Client: The target is a DUF971 domain-containing protein from an Acidimicrobiia bacterium: MSTFPQRIEVNEGTRVDITWDDGTETSYPARQLRVACMCAGCREPVGQAALQALLAGDDPITITETALVGGYALRFVFGPDGHGTGVYPLEDLRAMTESTAQ

The starting nanobody, numbered sequentially, is: EVQLVESGGGVVQPGGSLRLSCVASRIPFRIRSMAWYRQTPGNQRDWLATITFNGRLFYADSVKGRFTVSRDNAKNTVYLQMNSLRPEDTALYYCRDLNYGYWGQGTLVTVSS

Predicted complex (target, then binder):
């Protein structure tokens, strides 16, 4: 069974901190999450080109919403572009960081 | 402190090839998504290619089929293999850590006869 989030905090809009039910804590820059999006649009060349043009500028990538999806994934809505079509399985989120409980 | 150091730039004739390297230090490179950009004077940095932490590859249309991005996590290194180079590929080439937005200092590529 996958480890489950006990708390999800969006800090200053630019970082997501998750406290997991096994006691570990993980942290993700919003930019990291935005780059990791695997929705259909982000897999297309035009979607990637638009993302990378956004990232080349000076605007920070932010998280404006979080939601639990199906009990085993999270969804985020990002600023400044309003992107919210990516789904992040909980297991994948744990694999995207160095933070783990010993 | 985080450092991204590009190398492998130089002068090459049209149709030639170069391989750029970007060595990262003091970061957990394995979980970082990395990209290559280039910049000509007076212009914004243009995105060229991305390799995600889990190995997905994306390319700008202008370089697809000519450039290949790859990574070697054991060496904390991302590469850009550039083939069939054209004069319009002349630019300063940067690698970037996309997770945090860090830039390298750049390596100059000049394609001229």

Consultant: All structures and binding changes here are computed predictions, not laboratory measurements.

Client: Does putting isoleucine in place of the binder's Pro28, tyrosine in place of Phe53 and glycine in place of Phe58 strengthen binding?

Consultant: No, predicted binding weakens, so the start remains the reference. In CDR1, Ile28 meets target Glu98 as proline does. In CDR2, Tyr53 keeps target Met96 and adds Ala36, but Gly58 gives up the ring's packing against target Arg43 and Gln48, a plausible cost.

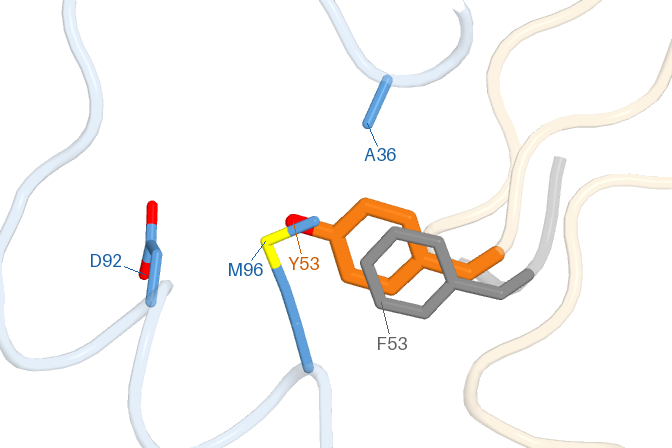
Tyrosine in place of Phe53 near target Ala36, Asp92 and Met96, with the old side chain gray, the new orange and the target blue. Only one of the repeated predictions is pictured each time, with dashes for its possible hydrogen bonds; the text goes by what most predictions agree on, which may be fewer bonds.

Client: Characterise the outcome of asparagine in place of Ile31, glutamate in place of Arg96 and threonine in place of Gly101.

Consultant: Greatly impaired binding is predicted, with no reliable placement. Ile31 normally rests against target Met96, Thr97 and Glu98, while CDR3's Arg96 hydrogen-bonds to the target's Leu55 backbone. Glutamate might seem better suited to the nearby target Arg31, but cannot donate that bond. Blame remains unassigned.

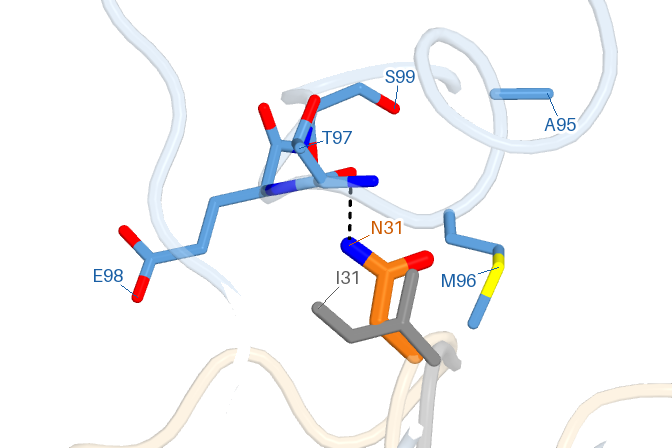
Asparagine in place of Ile31, beside target residues Ala95 through Ser99.

Client: Serine in place of Phe58, alone: keep or toss?

Consultant: Toss; modelled binding worsens. Serine still reaches target Gln48 but loses Arg43, probably because it offers much less surface than the ring.

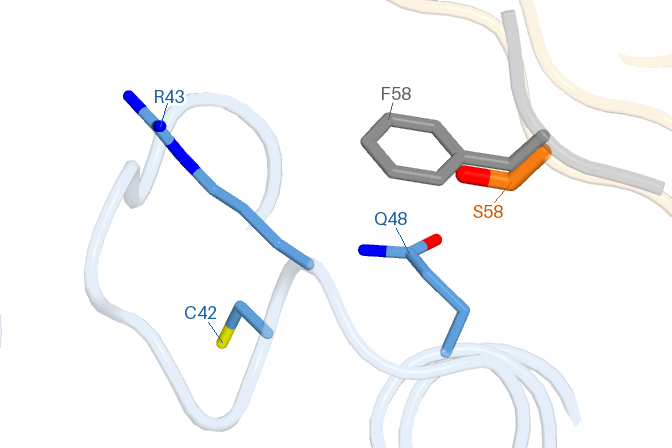
Serine in place of Phe58, near target Cys42, Arg43 and Gln48.

Client: True or false: tyrosine in place of Arg56, tryptophan in place of Leu98 and threonine in place of Asn99 would cost binding.

Consultant: True, the predicted loss is large, and no dependable complex emerges. In the reference, CDR2's Arg56 lies against target Met38, while CDR3's Leu98 and Asn99 meet target Val35 and Gln32. Tryptophan may be too bulky there, though nothing isolates it.

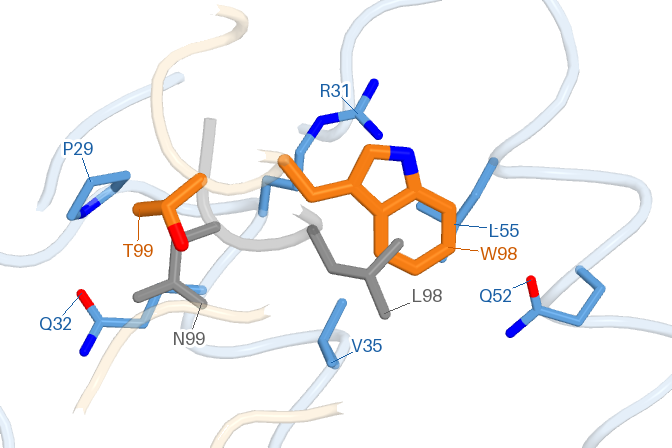
Tryptophan in place of Leu98 and threonine in place of Asn99, near target Arg31, Gln32 and Val35.

Client: Does tyrosine in place of Phe53, by itself, bring stronger binding?

Consultant: Yes, stronger binding is predicted, and this becomes the reference. Either ring sits against target Met96, so the contacts leave the hydroxyl's benefit unexplained. The first step's loss probably comes from its other mutations.

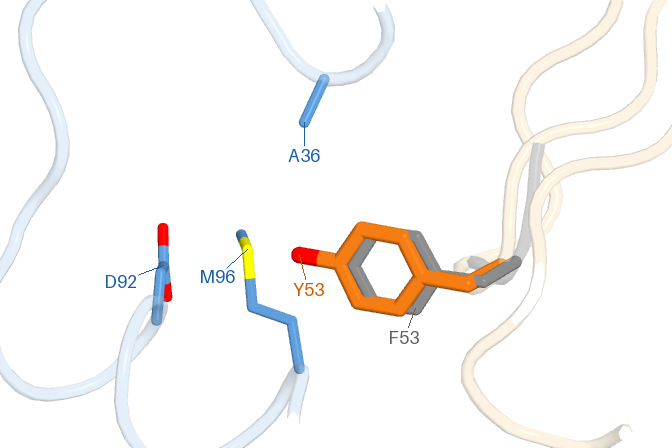
Tyrosine in place of Phe53, beside target Ala36, Asp92 and Met96.

Client: How would you characterise valine in place of Thr52, glycine in place of Arg56 and serine in place of Phe58?

Consultant: Greatly improved binding in the prediction, giving a new reference. Thr52 has no stable partner, whereas nonpolar valine nestles against target Ala36 and Met38. Gly56 only grazes Met38. Ser58 now meets target Arg43 and Gln48 and hydrogen-bonds to the Arg43 backbone. Binder Arg30 and Thr50 also gain hydrogen bonds, to the target's Ala95 backbone and Gln48 respectively. Since Ser58 alone hurts the starting design, its value seems to depend on its neighbours.

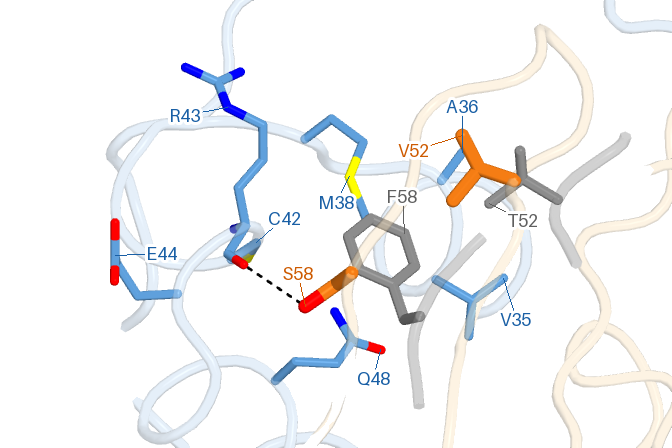
Serine in place of Phe58 and valine in place of Thr52, near target Ala36, Met38, Arg43 and Gln48.

Client: Threonine in place of both Arg30 and Leu57, with serine in place of Asn99: keep or toss?

Consultant: Toss; computed binding worsens sharply. Thr30 loses arginine's bond to the target's Ala95 backbone, while position 57 stays peripheral. Ser99 retains target Gln32 but drops a backbone bond to target Arg31. Binder Thr50 also loses its bond to target Gln52, and a new one from Tyr53 to target Asp92 apparently cannot compensate.

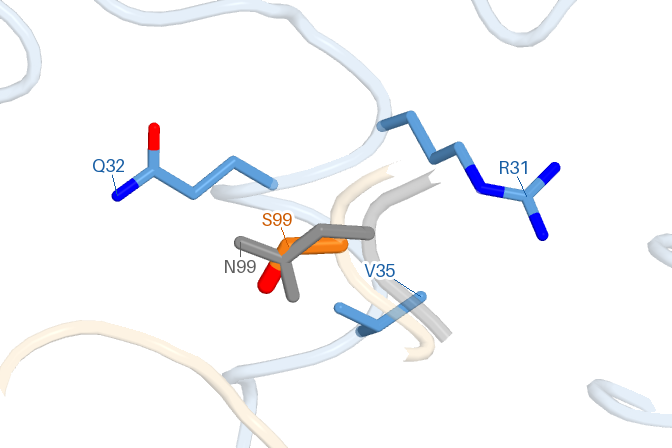
Serine in place of Asn99, near target Arg31, Gln32 and Val35.

Client: True or false: aspartate in place of Arg30, with leucine in place of both Tyr53 and Ser58, would cost binding.

Consultant: True, a severe loss is expected, with no trustworthy binding arrangement. Neither Asp30 nor Leu58 has a side chain able to donate its predecessor's bond to the target backbone, and Leu53 removes the ring against target Ala36 and Met96. Any could contribute.

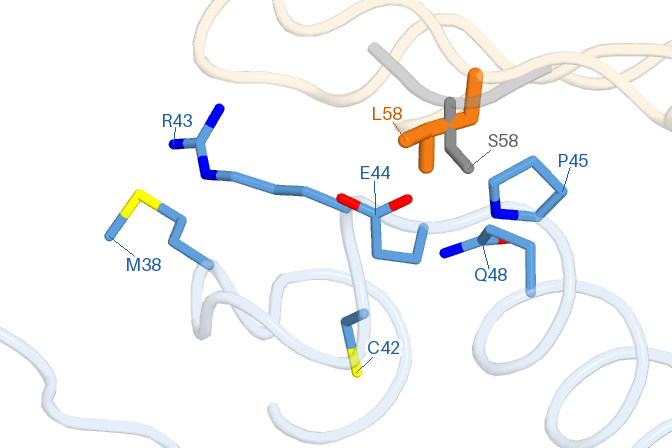
Leucine in place of Ser58, near target Cys42, Arg43 and Gln48.

Client: Does binding strengthen with lysine in place of Arg30 and threonine in place of both Tyr53 and Ser58?

Consultant: No, predicted binding weakens greatly. Lysine keeps the charge yet loses the bond to target Ala95, suggesting that arginine's shape matters. Thr53 retains target Met96 but not Ala36. Thr58 preserves serine's packing and bonds to the target's Cys42 backbone instead, making it a less obvious suspect.

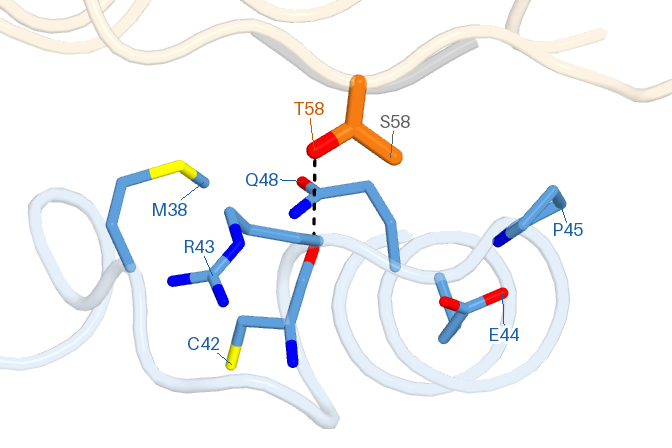
Threonine in place of Ser58, near target Cys42, Arg43 and Gln48.

Client: Characterise valine in place of both Ile31 and Thr50, with arginine in place of Gly101.

Consultant: Badly impaired binding is predicted, and the placement is uncertain. Valine matches the shape of CDR2's Thr50 but lacks the hydroxyl that bonds to target Gln48 and Gln52. Val31 offers target Met96 less surface, and Arg101 could bring positive charge near target Arg31. These possible costs cannot be separated.

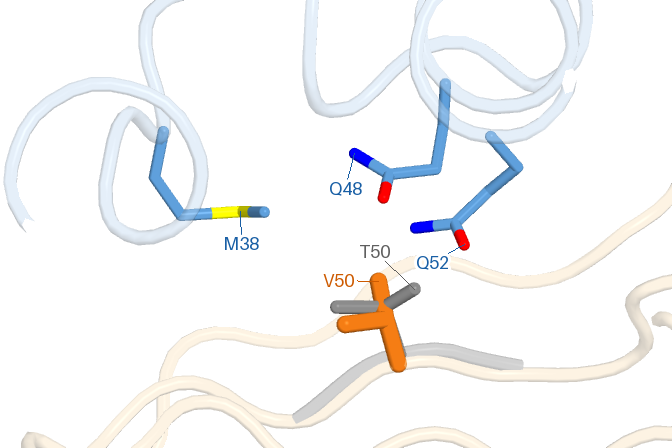
Valine in place of Thr50, overlaid on the earlier design's pose, near target Met38, Gln48 and Gln52.

Client: Tyrosine in place of Arg30, alone: keep or toss?

Consultant: Toss; modelled binding falls steeply. Tyrosine merely brushes target Ala95, Thr97 and Ser99, without the backbone bond. This isolates position 30, where arginine's long reach and hydrogen-bond donors probably suit the target's backbone oxygens.

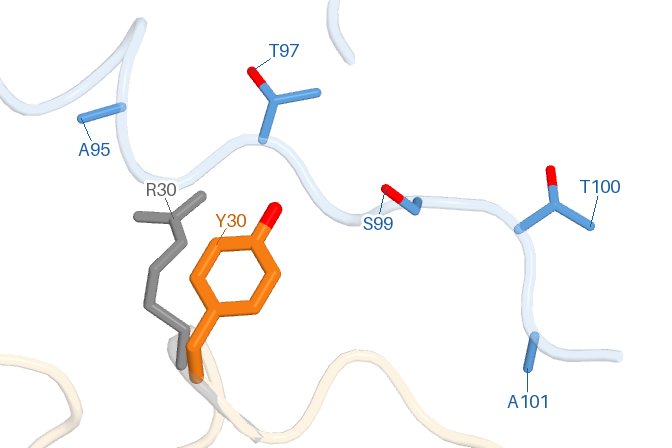
Tyrosine in place of Arg30, near target Ala95, Thr97 and Ser99.

Client: True or false: histidine in place of Arg32, tyrosine in place of Leu57 and threonine in place of Ser58 would cost binding.

Consultant: False; it gains predicted binding and becomes the reference. Thr58 shifts its hydrogen bond from the target's Arg43 backbone to Cys42 and extends its packing to Glu44. Binder Ser33 gains a bond to the target's Val35 backbone, while Tyr57 only skims target Met38. The gain comes despite CDR1's His32 surrendering arginine's salt bridge to target Glu98, and no single mutation can claim it.

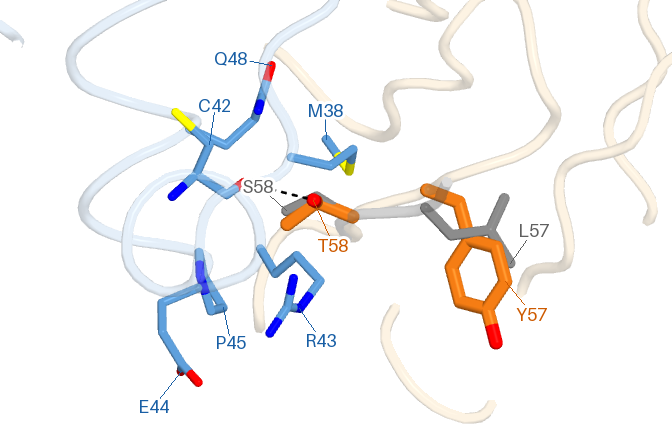
Threonine in place of Ser58 and tyrosine in place of Leu57, near target Met38, Cys42, Arg43 and Glu44.

Client: Do leucine in place of Pro28, glutamine in place of Arg30 and tryptophan in place of Ile31 bring stronger binding?

Consultant: No, computed binding weakens. Leu28 keeps target Glu98 and adds Ser99, while Trp31 trades target Thr97 for Ala95 and Ser99, retaining Met96. Gln30, however, loses arginine's bonds to the target backbone at Ala95 and Thr97, which the new packing seemingly cannot replace.

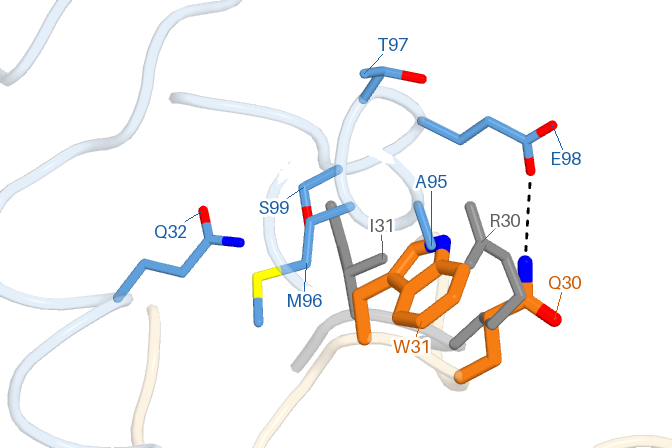
Tryptophan in place of Ile31 and glutamine in place of Arg30, beside target residues Ala95 through Ser99.

Client: Characterise tyrosine in place of Ser33, asparagine in place of Tyr57 and isoleucine in place of Leu98.

Consultant: Severely impaired binding is predicted, without a credible docking position. In the reference, CDR1's Ser33 and CDR3's Leu98 both press against target Val35, with serine also bonding to its backbone. A large ring or altered branching might spoil that fit, though this is conjecture.

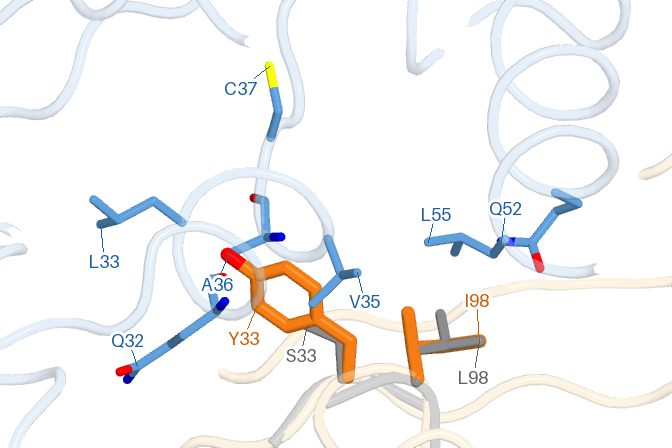
Tyrosine in place of Ser33 and isoleucine in place of Leu98, overlaid on the earlier design's pose, near target Gln32, Val35 and Leu55.

Client: Glycine in place of Ser33, serine in place of Tyr59 and phenylalanine in place of Leu98: keep or toss?

Consultant: Toss; predicted binding worsens, and the nanobody docks differently. Gly33 loses target Val35, and CDR2's Ser59 loses a faint contact with target Pro45. Phe98 leaves Val35 for target Gly41, Val46, Gly47, Ala50 and His83. The residues around Val35 may help fix the binder's orientation.

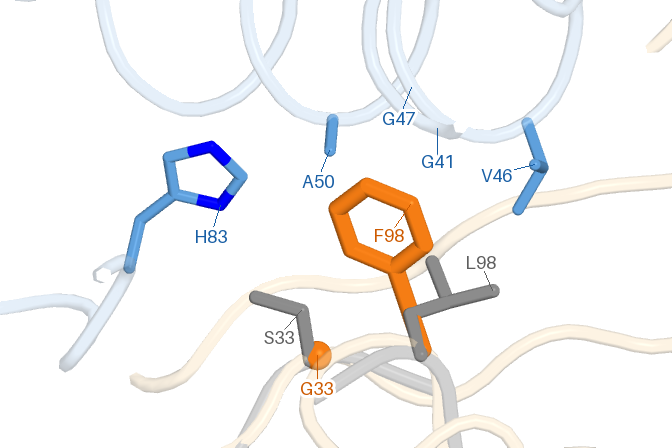
Phenylalanine in place of Leu98 and glycine in place of Ser33, with the old binder overlaid on the new pose, near target Gly41, Val46 and His83.

Client: True or false: asparagine in place of Ile31, arginine in place of Gly56 and valine in place of Tyr57 would cost binding.

Consultant: True, much predicted binding is lost. Asn31 bonds to the target backbone at Met96 and Glu98 but loses Thr97, and Val57 has no lasting partner. Arg56 meets target Met38 and Arg43, bringing like charges together. Binder Arg30 and Thr58 lose their bonds to target Ala95 and Cys42, suggesting a wider disturbance.

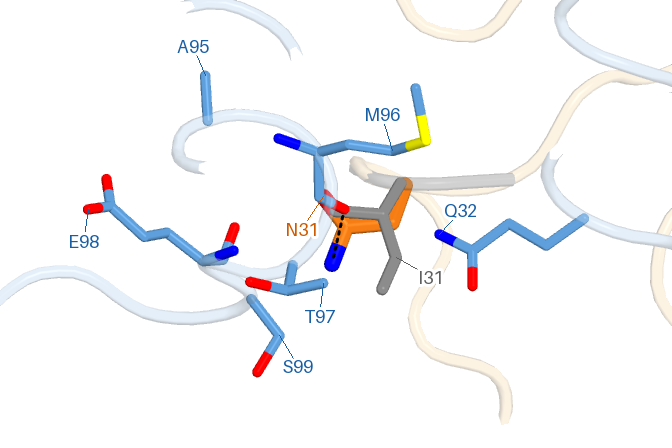
Asparagine in place of Ile31, near target Met96, Thr97 and Glu98.

Client: Which design is best overall?

Consultant: The one from step twelve, carrying His32, Val52, Tyr53, Gly56, Tyr57 and Thr58. It has a confidently modelled interface and far better predicted binding than the start: EVQLVESGGGVVQPGGSLRLSCVASRIPFRIHSMAWYRQTPGNQRDWLATIVYNGGYTYADSVKGRFTVSRDNAKNTVYLQMNSLRPEDTALYYCRDLNYGYWGQGTLVTVSS

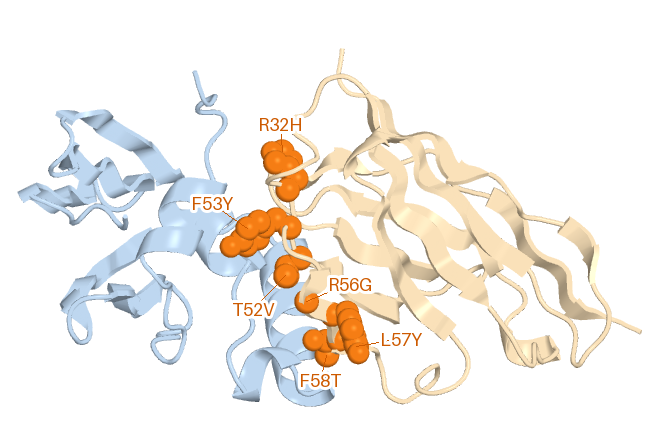
The whole final complex, with the target pale blue, the binder pale orange and side chains differing from the start as orange spheres.

Client: What does this target want from a binder?

Consultant: The predictions favor arginine at binder position 30, bonding to the target's Ala95 and Thr97 backbone, and tyrosine at 53, against target Ala36 and Met96. Single mutations support both.

The remaining preferences are inferred from grouped mutations and contacts. Nonpolar Ile31, Val52 and Leu98 cover target Met96, Met38 and Val35 respectively. Small hydroxyl side chains at 33, 50 and, with suitable neighbours, 58 supply hydrogen bonds. Framework Tyr37 and Trp47, never varied, hold the target helix around Gln52.

The predictions disfavor replacing Arg30, even with lysine, removing those hydroxyls, crowding target Val35 or restoring arginine at 56 beside target Arg43.